Substitutions in a nanobody against a bacterial DUF4160 domain-containing protein

Target, a DUF4160 domain-containing protein: MPTVFREAGFRFHFYSNEGNEPPHVHITGKGGEMKVWIPEMSVEFSYRLSASEQRKIISLVKKNLDLLLEKWNEFTGKKD

Starting nanobody, numbered sequentially along the chain: QVQLQESGGGLVQAGGSLRLSCAASGNSIVIIAMGWYRQAPGKEREFVASILQGGTIEYADSVKGRFTISRDNAKNTVYLQMNSLKPEDTAVYYCAVEALSLNSDDGIYIYWGQGTQVTVSS

Predicted starting complex, target first:
């Protein structure tokens, strides 16, 4: 499970075996989890996160969007 | 830019109901949260309710159990169902939309509606 970065008590990462899913990032920390599709920034789900935490996470995903997309392509392209 | 279209205010007797709506539109935007604030004469604007993109809902204590917020994601529209209205609910109600632009590095910005008057008579 490659970690792209950590900030504000959250880990921004991918899971292995994402299959053919479009680009997305998982965020875990503080007892909760969130999945965000990128670059469109739509939330697939949020679990055990406060509204304040969700706003912070979305802001951080947006701020790091280019990095996340770059690492997604690197992660999904490494098989060859 | 986000454009907001509010509707649904008016005059109602105590114990009655009203439904407010607010539709948001804009190019290349992501709506993070939608909600409502209100301002009575001589008072500061206060939070009423919000609903986040992921479905998390918050209410001010003064409206819990009486007001229900919901959203239609296909229409980018938020609704506030106000039941068991009291004279103290009389205020101008403002739609508030938190959004960010996909095409810029700007952070989340809050957009405000023009406000709609709700008057609850005793």
């Amino acid at each position: 499970m490659p970690t792209v970065f950590r900030e504000a008590g959250f880990r921004f990462h991918f899971y292995s075996n994402e299959g053919n899913e479009p680009p997305h990032v998982h965020i875990t920390g503080k007892g909760g989890e969130m999945k965000v599709w990128i670059p469109e920034m739509s939330v697939e789900f949020s679990y055990r996160l406060s509204a304040s935490e969700q706003r912070k996470i979305i802001s951080l995903v947006k701020k790091n969007l280019d990095l996340l997309l770059e690492k997604w392509n690197e992660f999904t392209g490494k098989k060859d | 830019q986000v454009q907001l279209q509010e509707s649904g205010g008016g005059l109602v007797q105590a114990g009655g109901s009203l439904r407010l709506s607010c539709a948001a539109s804009g190019n290349s935007i992501v709506i993070i949260a939608m909600g409502w604030y209100r301002q009575a004469p001589g008072k500061e604007r206060e939070f009423v309710a919000s609903i986040l993109q992921g479905g998390t809902i918050e209410y001010a204590d003064s409206v819990k159990g009486r007001f229900t917020i919901s959203r239609d994601n296909a229409k980018n529209t938020v609704y506030l169902q106000m039941n068991s209205l009291k004279p103290e609910d009389t205020a101008v109600y403002y739609c508030a939309v938190e959004a960010l632009s996909l095409n810029s590095d700007d952070g989340i910005y809050i957009y405000w509606g023009q406000g709609t008057q709700v008057t609850v008579s005793s």

All structures and binding changes here are computed predictions, not laboratory measurements.

1. Ala33Gly with Gln53Trp is predicted to be very damaging, and yields no reliable complex. In the starting nanobody, CDR2's Gln53 lies against target Ser42 and Val43 and hydrogen-bonds to the Val43 backbone, while CDR1's Ala33 only grazes target Arg55. Tryptophan may be too bulky for that strand, though glycine could also loosen CDR1.

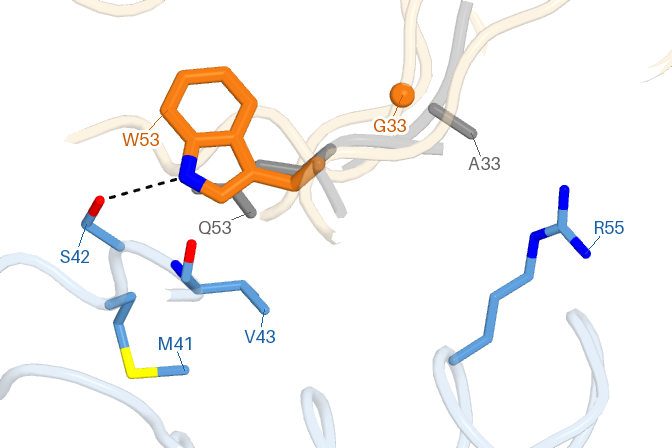
Gln53Trp and Ala33Gly by target Met41, Ser42, Val43 and Arg55, with old side chains gray, new ones orange and target residues blue. Each close-up shows one of several predicted models, with close polar atoms joined by dashes; the discussion ignores those that don't recur across predictions.

2. The Gln53Ile, Glu98Trp variant is predicted to bind far worse, with no dependable placement. Isoleucine lacks the amide that lets Gln53 bond to the target backbone, and tryptophan cannot replace the salt bridge from Glu98, in CDR3, to target Arg55. Either loss could matter.

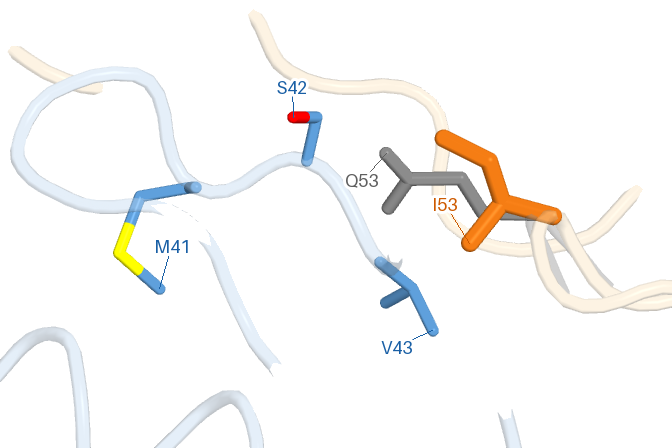
Gln53Ile by target Met41, Ser42 and Val43.

3. Combining Leu52Asn and Ser104Met is predicted to be severely damaging, leaving the binding mode uncertain. CDR2's Leu52 rests against Ala51 and Gln54 on a target helix, where asparagine would offer less nonpolar surface. CDR3's Ser104 bonds to target Lys62 through its backbone, which methionine could in principle still do.

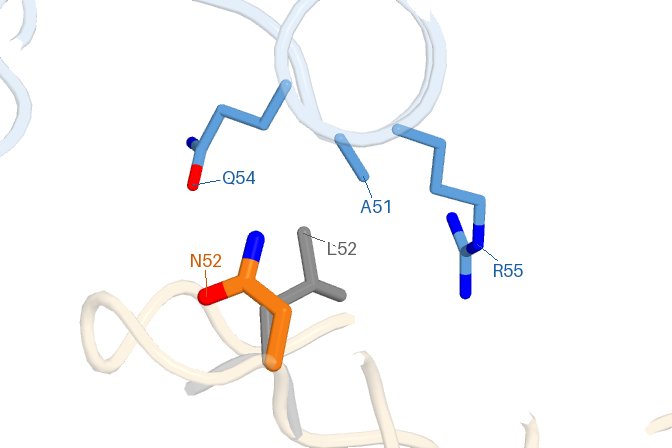
Leu52Asn, overlaid on the earlier pose, by target Ala51, Gln54 and Arg55.

4. Gly54Ala plus Ser101Asn is predicted to be advantageous, and becomes the best design so far. CDR2 position 54, which only brushed target Val43, now also brushes Ser46 and Gln54. CDR3 position 101 stays marginal at target Lys62, but neighbouring Leu102 gains contact with target Glu40. Alanine may stiffen CDR2, or CDR3 may settle differently.

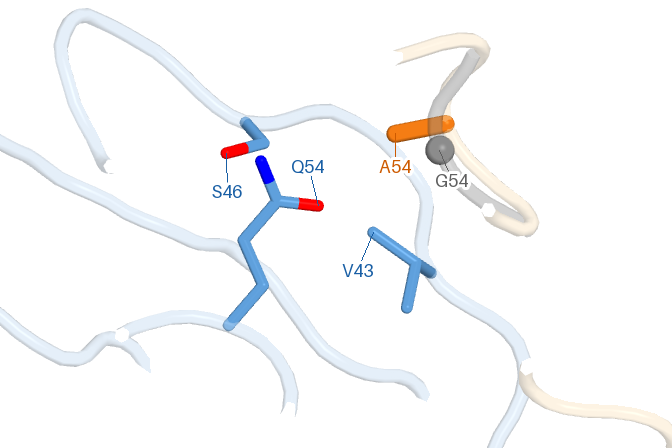
Gly54Ala by target Val43, Ser46 and Gln54.

5. With Asn101Gln and Ser104Asp, the nanobody is predicted to bind worse. Position 101 still only skims target Lys62, position 104 loses its backbone hydrogen bond to it, and Leu102 leaves target Glu40. Aspartate forms no salt bridge with the lysine, so loop shape may matter more here than charge.

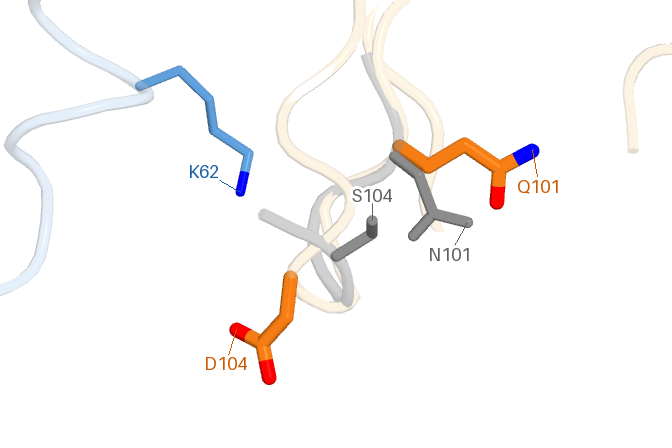
Ser104Asp and Asn101Gln by target Lys62.

6. Leu52Ile together with Glu58Asp is predicted to be damaging. Isoleucine keeps leucine's contacts with target Ala51 and Gln54, and nanobody Gln53 gains one with target Ser42. However, CDR2 position 58 loses its salt bridge to target Arg55 and most of its contact with Ala51. Aspartate is probably too short, despite having the same charge.

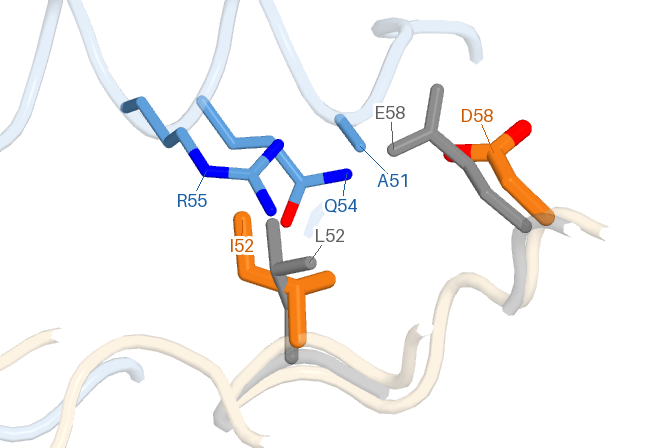
Leu52Ile and Glu58Asp by target Ala51, Gln54 and Arg55.

7. Gln53Arg with Ala54Gly is predicted to bind much worse, and no convincing complex emerges. In the best design so far, Gln53 hydrogen-bonds to the backbone of target Met41 and Val43. Glycine at 54 worked in the starting complex, so suspicion falls on arginine, which is longer and cannot accept hydrogen bonds as an amide does.

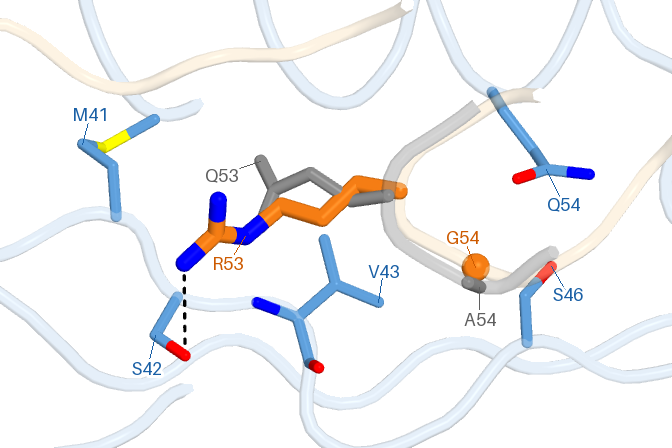
Gln53Arg and Ala54Gly by target Met41, Ser42, Val43, Ser46 and Gln54.

8. The Glu98Arg, Leu100His pair is predicted to be highly damaging, with no trustworthy pose. Arginine puts a positive charge where Glu98 paired with target Arg55. Histidine brings a polar ring where CDR3's Leu100 nestled against target Met41 and Lys62. Both are plausible mismatches.

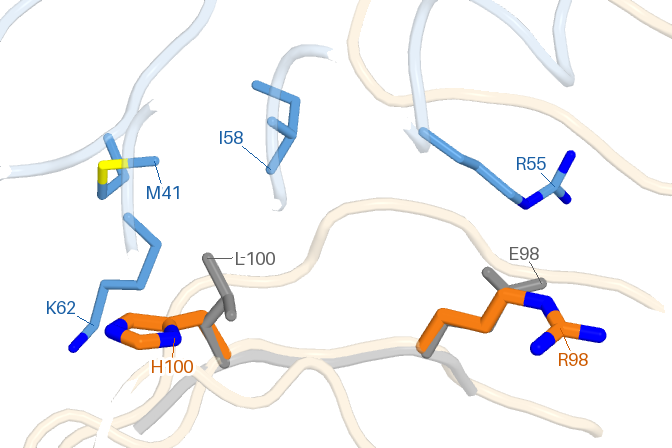
Glu98Arg and Leu100His, overlaid on the earlier pose, by target Met41, Arg55, Ile58 and Lys62.

9. Asn101Thr plus Asp106Pro is predicted to be tolerated, with essentially no change, and is not kept. The backbones of nanobody Thr101 and Asn103 now bond to target Lys62, while Ser104 lets go and position 106 remains peripheral. CDR3 seems able to hold this lysine in several comparable ways.

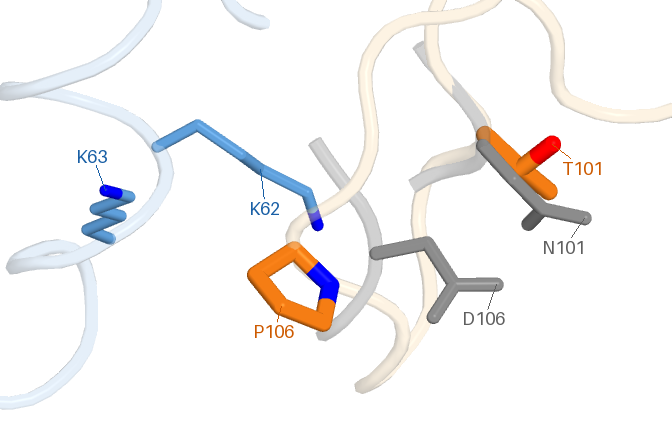
Asn101Thr and Asp106Pro by target Lys62 and Lys63.

10. Pairing Gln53Arg with Ile108Leu is predicted to be very damaging, and the nanobody cannot be placed with confidence. CDR3's Ile108 had only glancing contact with target Arg55, Ile58 and Ser59. Arginine at 53 has now fared badly with different partners, which suggests it disrupts the bonding to the target strand.

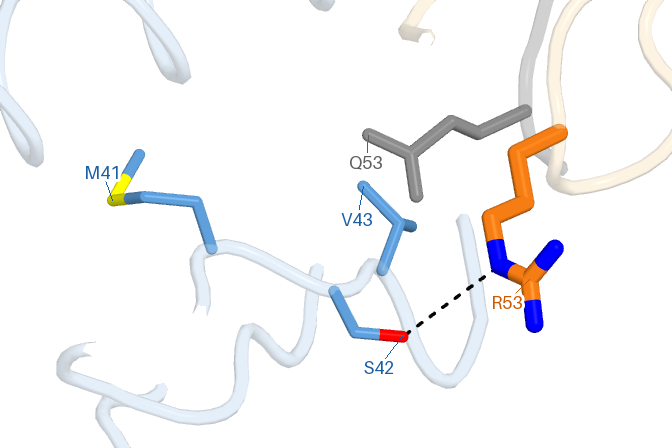
Gln53Arg by target Met41, Ser42 and Val43.

11. A variant carrying Gln53Leu and Leu100Trp is predicted to bind far worse, again without a reliable structure. Leucine approaches glutamine in size, but its side chain cannot hydrogen-bond to target Met41 or Val43. Tryptophan may also crowd the space Leu100 fills against target Met41 and Lys62.

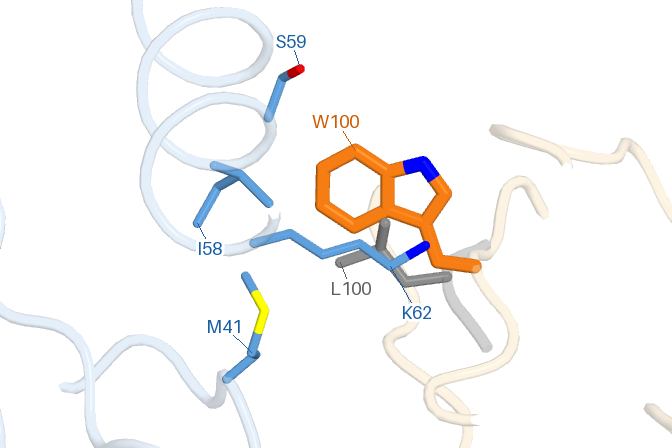
Leu100Trp by target Met41, Ile58, Ser59 and Lys62.

12. Val30Asn with Asp106Glu is predicted to bind better, and is carried forward. In CDR1, Asn30 keeps valine's contact with target Met41 and adds hydrogen bonds to the backbone of target Glu40 and Met41. Position 106 remains at the fringe of target Lys62. The new amide is the likelier cause, though it is not tested alone.

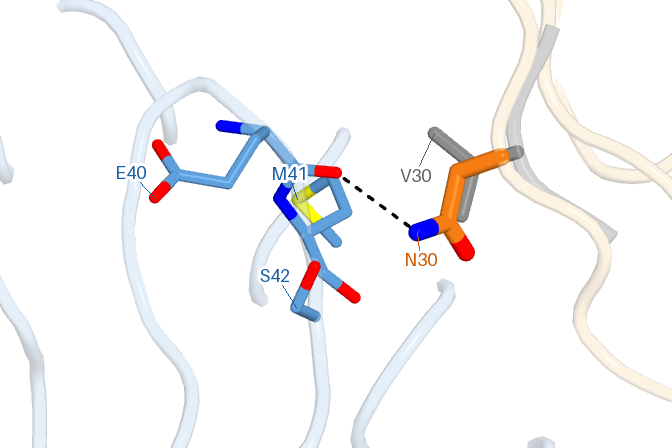
Val30Asn by target Glu40, Met41 and Ser42.

13. Ser50Asp and Leu52His together are predicted to be severely damaging, and no credible complex forms. CDR2's Ser50 scarcely reached target Arg55, and aspartate would add charge near the acids already paired with it. Histidine may also fit poorly where Leu52 met target Ala51 and Gln54.

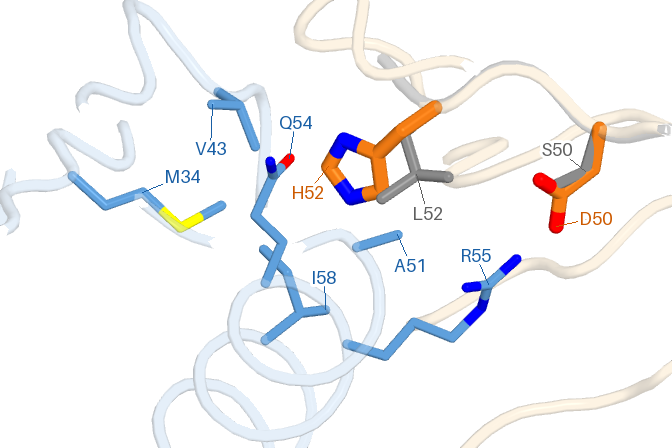
Leu52His and Ser50Asp, overlaid on the earlier pose, by target Ala51, Gln54, Arg55 and Ile58.

14. The Asn30Tyr, Leu52Val variant is predicted to bind much worse, its placement unresolved. Tyrosine replaces the compact amide bonded to target Glu40 and Met41 with a large ring, while valine shortens the side chain facing target Ala51 and Gln54. Either could unseat the nanobody.

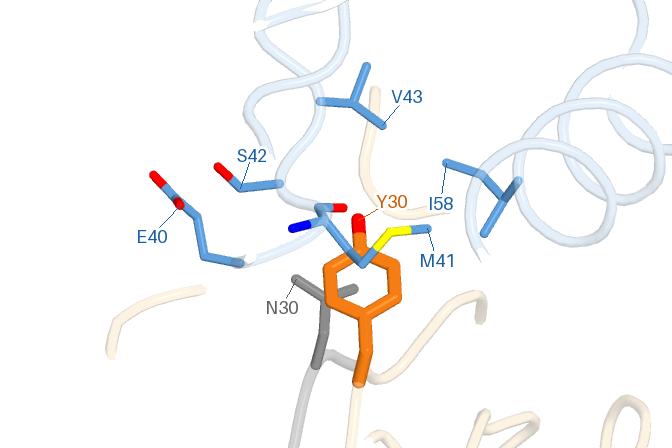
Asn30Tyr by target Glu40, Met41, Ser42, Val43 and Ile58.

15. Leu52Thr plus Leu102Val is predicted to be damaging. Thr52 still meets target Ala51 and trades packing for a hydrogen bond at target Gln54. Val102 keeps target Glu40 but no longer reaches Met41, and nanobody Gln53 loses its bond to that methionine's backbone. New contacts from Gln53 to target Ser42 and Ile108 to target Ser59 apparently do not compensate.

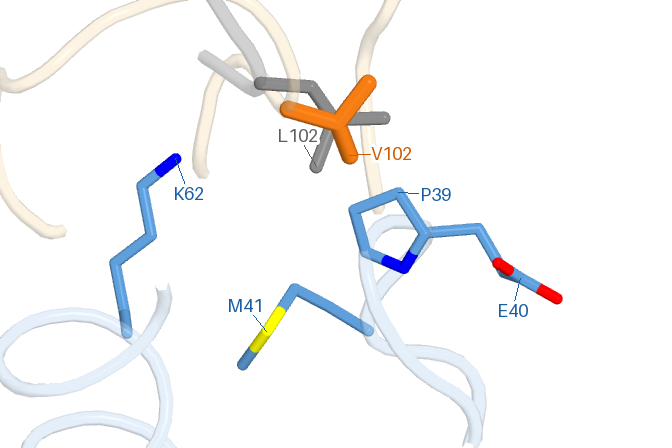
Leu102Val by target Pro39, Glu40, Met41 and Lys62.

16. Ile32Val with Ser104Thr is predicted to be advantageous, making it the best design so far. CDR1's Val32 sits against target Ile58 as isoleucine did, and Thr104 retains the backbone hydrogen bond to target Lys62. These unchanged contacts do not explain the gain.

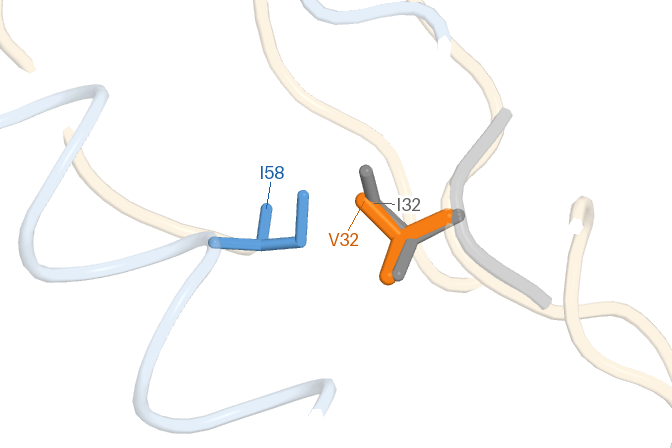
Ile32Val by target Ile58.

17. With Asn30Val and Asn101Asp, the design is predicted to bind worse. Val30 still touches target Met41 but cannot bond to the Glu40 and Met41 backbone. Position 101 loses the backbone hydrogen bond it had by now formed with target Lys62. Nanobody Val32 also leaves target Ile58, while Gln53 and Leu100 lose their hold on target Met41, suggesting a wider loosening.

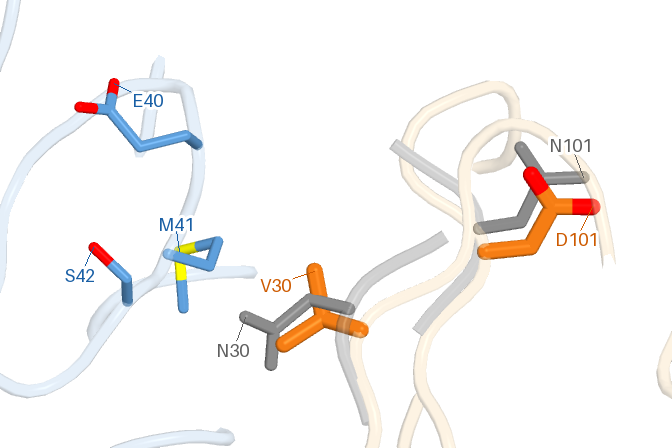
Asn30Val and Asn101Asp by target Glu40, Met41 and Ser42.

18. Thr56Ile combined with Glu58His is predicted to be highly damaging, with no dependable binding mode. Both original CDR2 residues lean on target Ala51, with Thr56 hydrogen-bonded to target Gln54 and Glu58 paired with target Arg55. The substitutions remove the hydroxyl and the negative charge, probably weakening the grip on this helix.

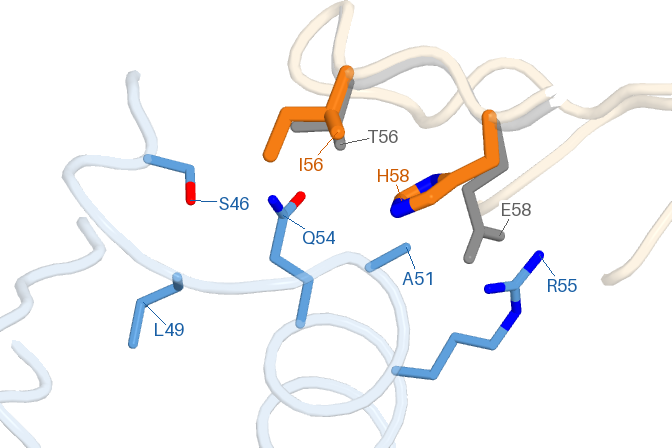
Glu58His and Thr56Ile, overlaid on the earlier pose, by target Ser46, Leu49, Ala51, Gln54 and Arg55.

The best design overall is variant 16, which carries Val30Asn, Ile32Val, Gly54Ala, Ser101Asn, Ser104Thr and Asp106Glu. It is predicted to bind far better than the start, with a confidently modelled interface.

Final nanobody: QVQLQESGGGLVQAGGSLRLSCAASGNSINIVAMGWYRQAPGKEREFVASILQAGTIEYADSVKGRFTISRDNAKNTVYLQMNSLKPEDTAVYYCAVEALNLNTDEGIYIYWGQGTQVTVSS

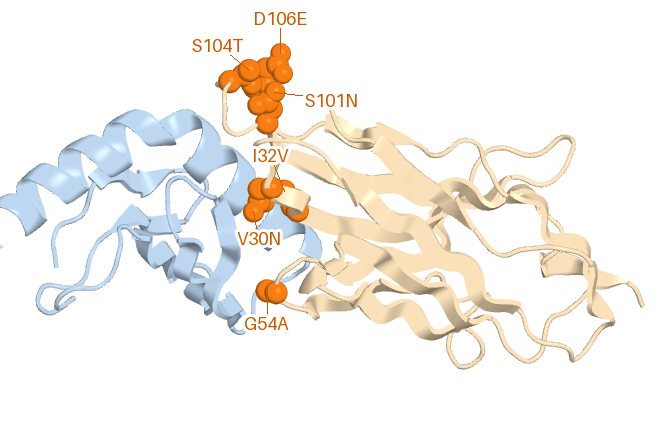
The final complex, with the target pale blue, the nanobody pale orange and the substituted side chains as orange spheres.

Since every variant changes a pair of residues, preferences at single positions are inferences. Along the target's Glu40 to Val43 stretch, the predictions favor amides that bond to the backbone, nanobody Asn30 and Gln53, with a small Ala54 against target Val43. On the helix, they favor glutamates at nanobody 58 and 98 for target Arg55, a hydroxyl at 56 for target Gln54, leucine at 52 against target Ala51 and Gln54, and valine at 32 against target Ile58. In CDR3, they favor Leu100 and Leu102 around target Met41, and a loop whose backbone bonds to target Lys62, as at Asn101 and Thr104.

The predictions argue against replacing Gln53 or Leu52, shortening or removing the acids facing target Arg55, putting rings at nanobody 30 or 100, and adding aspartate at 101 or 104 just because a target lysine is nearby.